User: The target is a lysozyme inhibitor LprI family protein from Xanthomonas, possibly just one domain of it.

Target sequence: MDLATTAQSNACWTKEVAQSQAHLNDYLQAARTRALTDFGLSADAFDAAQAAWRTYSERQCGNVRVLWGTASVALAKAASCRVDLNDQRSHDLWKSYLTYADRTPSIMPEPALRSGK

Starting 68-residue minibinder: MSELERRVVEILGDLAEELPDSDFFRRMREAVISGSSEEGREFLEKVRNMSDEEVEDEANEMFLEYIL

Co-folded model of the target and the binder:
Amino acid sequence: MDLATTAQSNACWTKEVAQSQAHLNDYLQAARTRALTDFGLSADAFDAAQAAWRTYSERQCGNVRVLWGTASVALAKAASCRVDLNDQRSHDLWKSYLTYADRTPSIMPEPALRSGK
Amino acid sequence: MSELERRVVEILGDLAEELPDSDFFRRMREAVISGSSEEGREFLEKVRNMSDEEVEDEANEMFLEYIL
Repeated sequence: MDLATTAQSNACWTKEVAQSQAHLNDYLQAARTRALTDFGLSADAFDAAQAAWRTYSERQCGNVRVLWGTASVALAKAASCRVDLNDQRSHDLWKSYLTYADRTPSIMPEPALRSGK
Repeated sequence: MSELERRVVEILGDLAEELPDSDFFRRMREAVISGSSEEGREFLEKVRNMSDEEVEDEANEMFLEYIL
């Protein structure tokens, strides 16, 4: 019996990508609120950093897609790239905005980093 | 609505309900329902001869291409 088909792989990665995007959006919302209310950061500054990250991430994962060309796993590799970058961004936002310098518990849990290869 | 349209609308609706942050599938479903949307008509033509499983596979592939 064959292992996972391309269609099965794509269905699995669709779920993983969607979950990572939703997870990132939760951290973005909390981080933005904290940045604006507690740190006095302007909305423009926060949003510009996120936009720059989004552009970077789209280009990086687009390059991964191109690197794998017509290989049957190319979309899986690009999806893995997207999940990894989403998860790293969630963690970076948590560390930057949702923790405290002292021992006060963080505002949200430290987000897991999943291995998306 | 044609039988093809009904099948496709149900498949896209199921995907939109199953997945978090599912704007892509919801918007494609609305495009098919609209009947006047070029995107919806193009999708229906692409999947015209596909089984339900193949339609879902095509939708998942399009989503993954979209996020890039």

Where do they meet?

Model: On a helical face of the target, including Asn10, Trp13, Thr14, Val17, Ala18, Arg65, Leu75 and Arg82. The binder approaches with its fourth helix and the stretch around the loop after its first helix. All structures and binding outcomes here come from computation, not measurement.

User: Does P20F help or hurt the binder's binding?

Model: Neither, by prediction. Like proline, phenylalanine in this loop rests against the target's Ala18, Gln19 and Ala22. Elsewhere, gains and losses may offset each other, and the parent sequence stays.

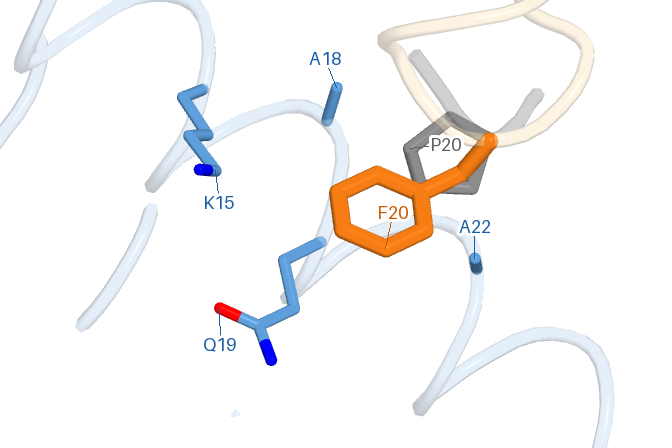
P20F near target Ala18, Gln19 and Ala22, with the old side chain gray, the new one orange and target residues blue. Dashes in these pictures mark polar contacts in a single prediction; the text counts only contacts that most of the models share.

User: Good or bad for binding: L64R?

Model: Bad, in the model. Leu64, on the fourth helix, lies against the target's Asn10, Trp13 and Leu75. The mutant has no reliable placement, perhaps because a long, charged side chain suits this largely nonpolar spot poorly.

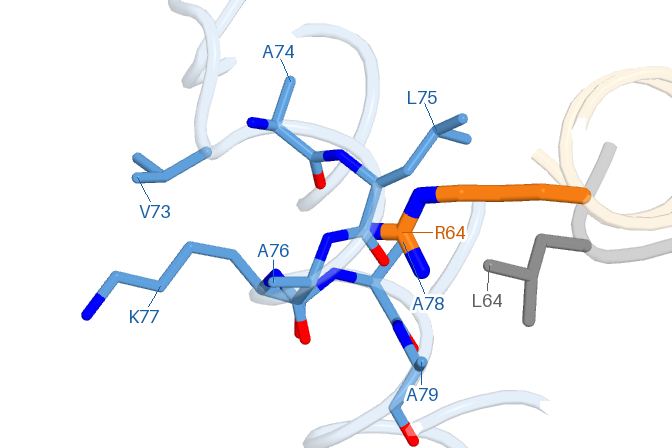
L64R, laid onto the parent's pose, near target Leu75, Ala78 and Ala79.

User: Should the L64Y mutant bind worse than the parent sequence?

Model: Yes, far worse is the prediction. Its position on the target is again uncertain. Tyrosine's rigid ring may not fit where leucine meets the target's Trp13 and Leu75.

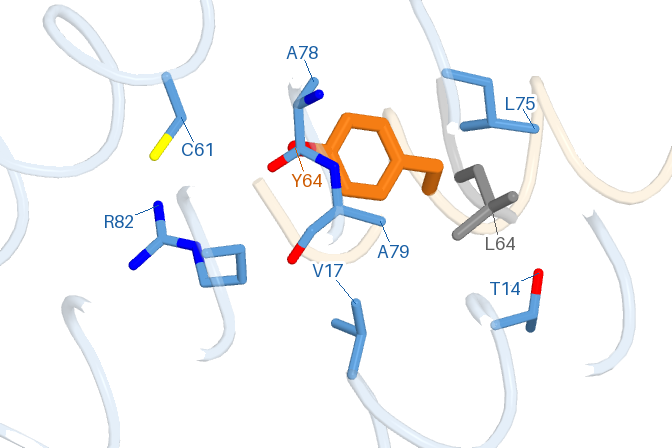
L64Y near target Thr14, Val17, Leu75 and Arg82.

User: Is binding gained or reduced with E65L?

Model: Neither; predicted binding is about unchanged. This fourth-helix position loses its salt bridge to the target's Arg65 but still touches target Leu75. The charge pair seems dispensable, though the substitution is not kept.

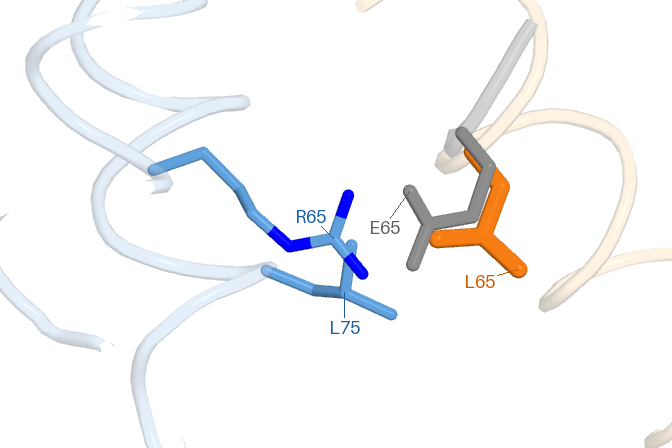
E65L near target Arg65 and Leu75.

User: Does F63Y hurt or help?

Model: It helps predicted binding greatly. Phe63, on the fourth helix, covers the target's Thr14 and Val17, and tyrosine also reaches Ala18. The binder's Leu19 and Asp21 now meet that alanine too, and Asp21 gains target Gln21 while losing a hydrogen bond to Asn25. The hydroxyl has no identified hydrogen bond, so the benefit may come from a closer fit. This mutant becomes the parent sequence.

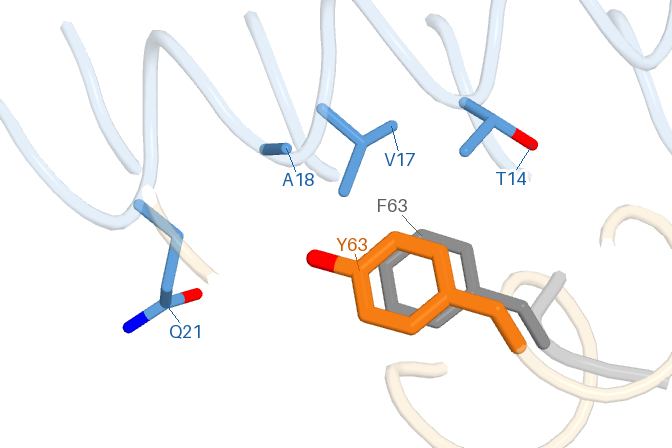
F63Y near target Thr14, Val17, Ala18 and Gln21.

User: Is D21I good or bad?

Model: Very bad, the model predicts. Asp21 sits in the loop against the target's Ala18 and Gln21, and with isoleucine no dependable binding position emerges. Aspartate often stabilizes turns, a role a branched hydrocarbon may fail to fill.

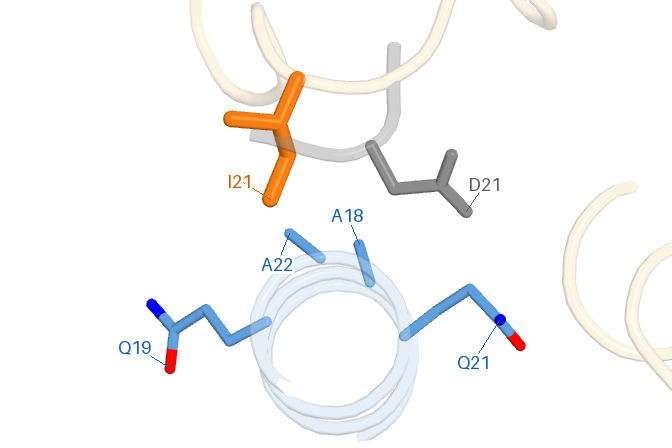
D21I near target Ala18, Gln21 and Ala22.

User: Would D21W bind worse than the parent sequence?

Model: Yes, it is expected to bind far worse. With a large ring replacing aspartate beside the target's Ala18 and Gln21, the complex is too uncertain to read new contacts from.

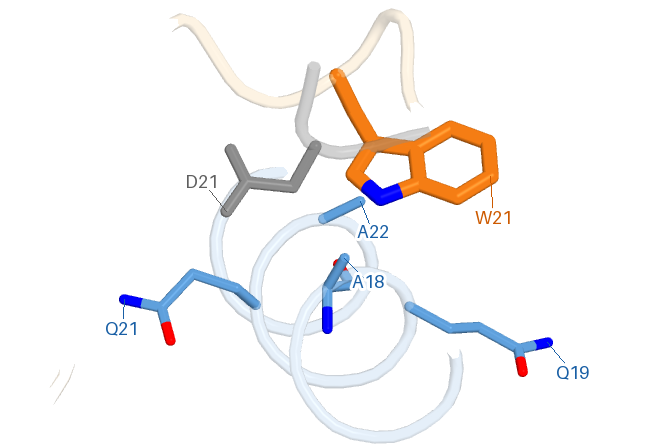
D21W near target Ala18, Gln19, Gln21 and Ala22.

User: Does D21Y gain or lose binding?

Model: Predicted binding falls sharply, again without a trustworthy placement. All three replacements are larger and uncharged, so the loop may need aspartate's size, its charge or both.

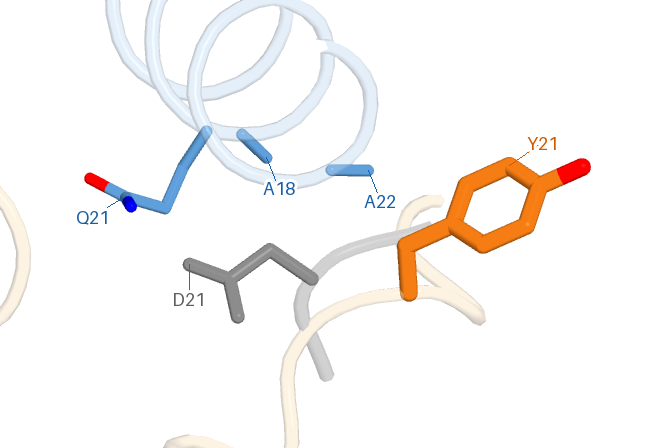
D21Y near target Ala18, Gln21 and Ala22.

User: Does L68A help or hurt?

Model: Neither, as modelled. The binder's terminal leucine touches the target's Arg65 and Ala78, and its backbone hydrogen-bonds to Arg82. Alanine retains only the Ala78 contact, suggesting the others contribute little. The parent sequence stands.

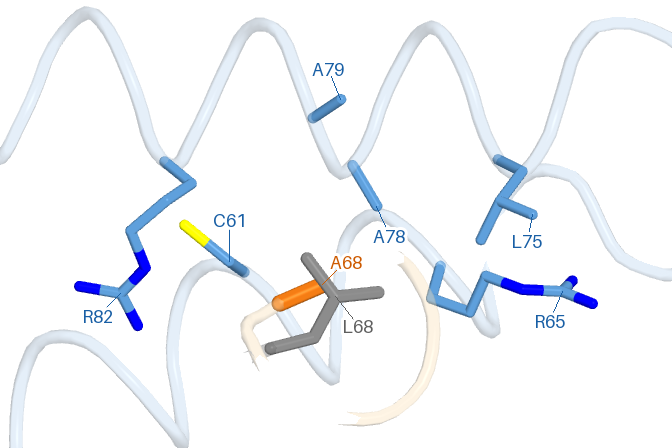
L68A near target Arg65, Ala78 and Arg82.

User: Good or bad: P20K?

Model: Very bad for predicted binding. Lysine finds no lasting partner where proline meets the target's Ala18, Gln19 and Ala22, and the binder's Asp21 shifts off target Ala18 and Gln21. Since phenylalanine is tolerated in the starting design, a nonpolar surface may matter more here than proline's rigidity.

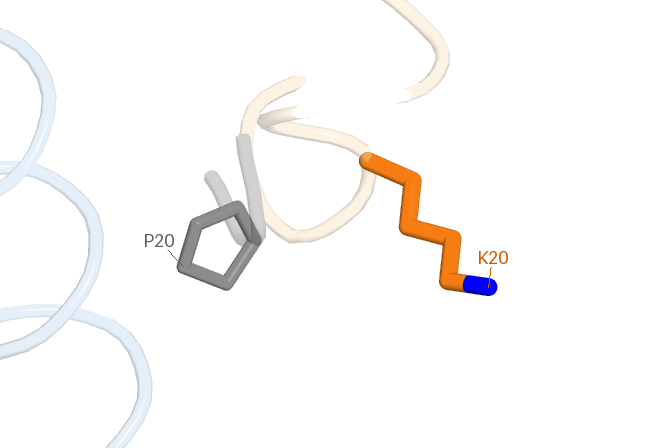
P20K, with the old binder laid onto the new pose and no target residue close enough to draw.

User: Should D57I bind worse than the parent sequence?

Model: Yes, much worse, by prediction. Asp57, on the fourth helix, touches the target's Ala7 and hydrogen-bonds to Asn10. Isoleucine keeps the first contact but cannot make that bond. This may be only part of the cause, since L68A loses the same bond with little effect.

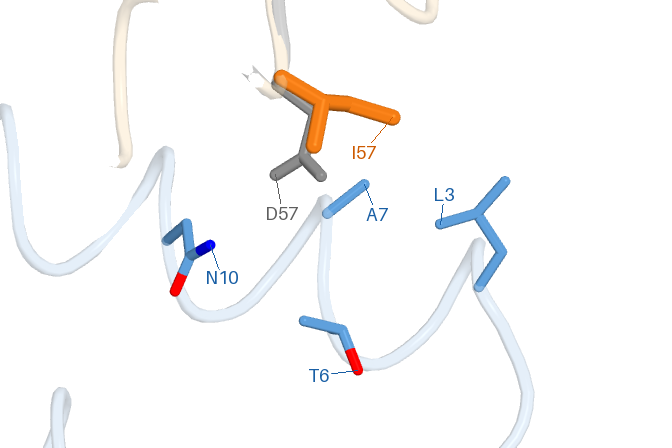
D57I near target Ala7 and Asn10.

User: Is binding gained or reduced with L64T?

Model: Greatly reduced, the model says. Leu64 now contacts the target's Val17 as well as Asn10, Trp13 and Leu75. The threonine mutant cannot be placed with confidence; its short, polar side chain probably leaves the space underfilled.

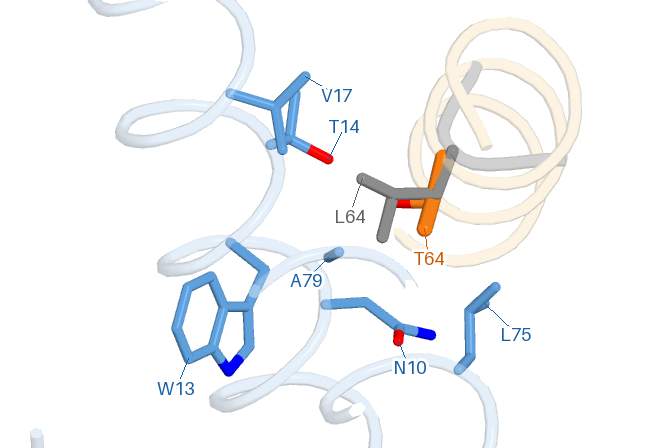
L64T, laid onto the parent's pose, near target Asn10, Trp13, Val17 and Leu75.

User: Does L64F hurt or help?

Model: It badly hurts predicted binding, and the placement is again unreliable. Phenylalanine is nonpolar like leucine, so that property alone is insufficient. Together, the four substitutions suggest that the hollow by the target's Trp13 and Leu75 selects for shape too.

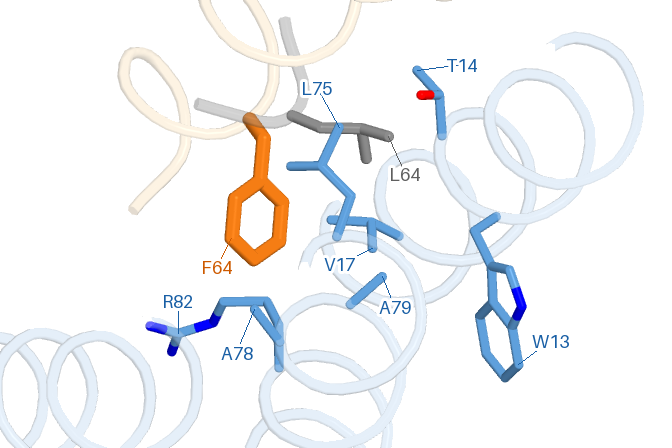
L64F near target Trp13, Val17, Leu75 and Ala79.

User: Is I67A good or bad for binding?

Model: Good, in the prediction. Near the end of the fourth helix, alanine gives up isoleucine's contacts with the target's Val17 and Gln21 but keeps the backbone hydrogen bond to Arg82. The contacts don't explain the gain, though alanine may relieve crowding or favor the helix. The substitution joins F63Y in the parent sequence.

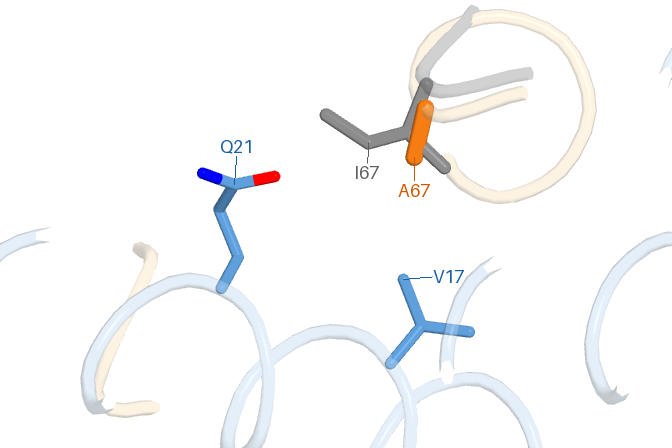
I67A near target Val17 and Gln21.

User: Would A67D bind worse than this parent sequence?

Model: Yes, predicted binding is far weaker. The backbone bond to the target's Arg82 disappears, and aspartate lies near the target's Glu58, probably repelling it. The binder's Pro20 also loses its hold on target Ala18, Gln19 and Ala22.

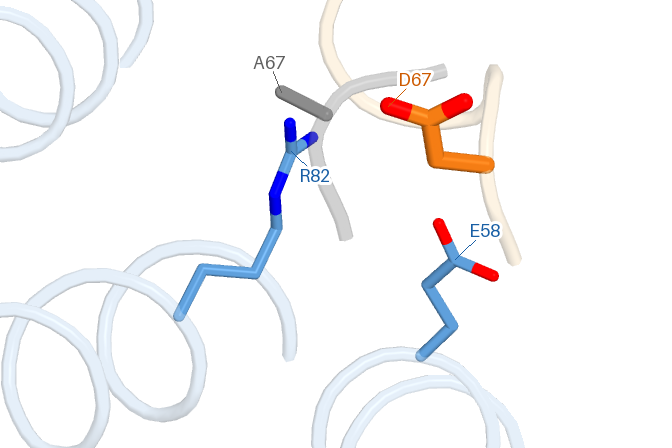
A67D, with the old binder laid onto the new pose, near target Glu58 and Arg82.

User: Is binding gained or reduced with E61V?

Model: Gained, as computed. Glu61, on the fourth helix, hydrogen-bonds to the target's Asn10 and touches Leu75. Valine keeps only the leucine contact, and the binder's Glu65 loses its own contact with that leucine. A nonpolar neighbor plausibly suits target Leu75 better than a charged one. The parent sequence takes on this substitution.

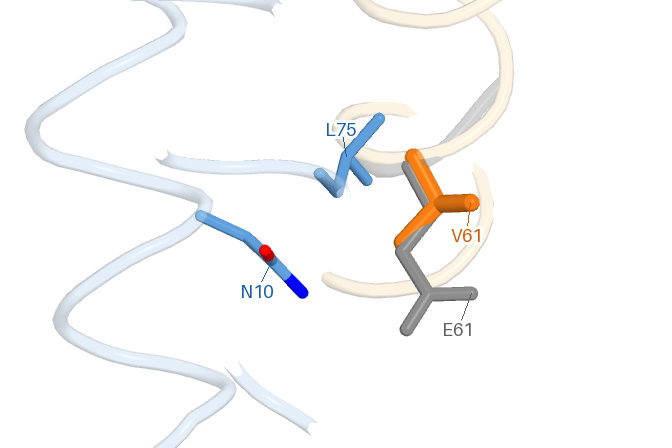
E61V near target Asn10 and Leu75.

User: Does L68I help or hurt?

Model: Neither, according to the model. Isoleucine preserves the terminal residue's contact with the target's Ala78 and backbone bond to Arg82, and adds a contact with Arg65. As with alanine, the side chain seems to matter little, so leucine stays.

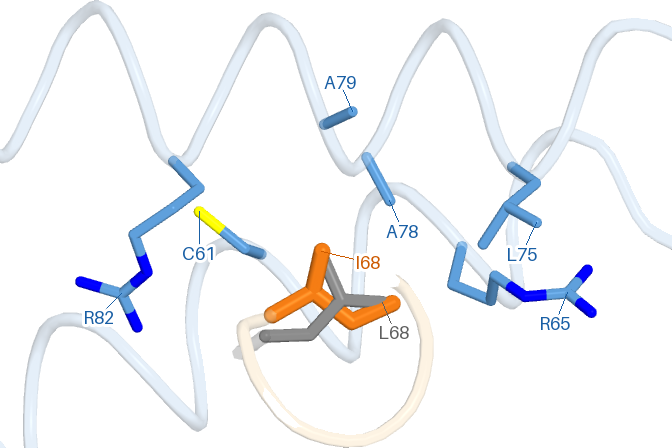
L68I near target Arg65, Ala78 and Arg82.

User: Good or bad: N60H?

Model: Neither; expected binding is about the same. Asn60, on the fourth helix, lies against the target's Asn10 and Thr14. Histidine adds a contact with Ala11 and a hydrogen bond involving backbone with Thr14, while the binder's Phe25 loses touch with that threonine. These may cancel out, and the parent sequence is retained.

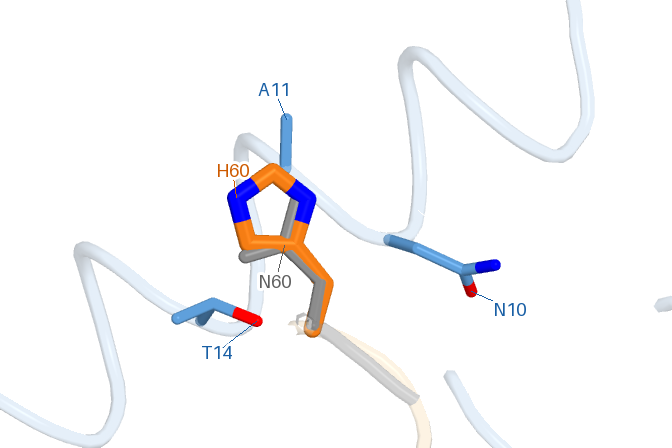
N60H near target Asn10, Ala11 and Thr14.

User: Which design is best overall?

Model: The one carrying F63Y, I67A and E61V. It is predicted to bind far better than the starting design, with a confidently modelled interface.

Its sequence: MSELERRVVEILGDLAEELPDSDFFRRMREAVISGSSEEGREFLEKVRNMSDEEVEDEANVMYLEYAL

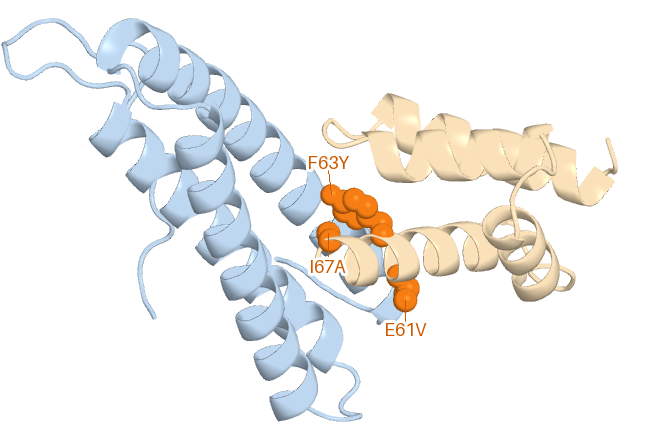
The whole final complex, with the target pale blue, the binder pale orange and side chains that differ from the start as orange spheres.

User: What does this target want from a binder?

Model: The predictions favor a closely fitted fourth helix. Binder Leu64 anchors it among the target's Asn10, Trp13, Thr14, Val17 and Leu75, with Tyr63 covering target Thr14, Val17 and Ala18. They also favor nonpolar valine at binder position 61 beside target Leu75, aspartate at 57 beside target Asn10, and small, neutral alanine at 67, whose backbone bonds to target Arg54 and Arg82.

In the binder's loop, they favor a nonpolar residue at 20 and aspartate at 21, both against the target's Ala18. Binder positions 60, 65 and 68 tolerate the substitutions tried. The changes to avoid, on these predictions, are aromatic, charged or short polar side chains at 64, bulky hydrophobic ones at 21, lysine at 20, isoleucine at 57, and a negative charge at 67 near the target's Glu58.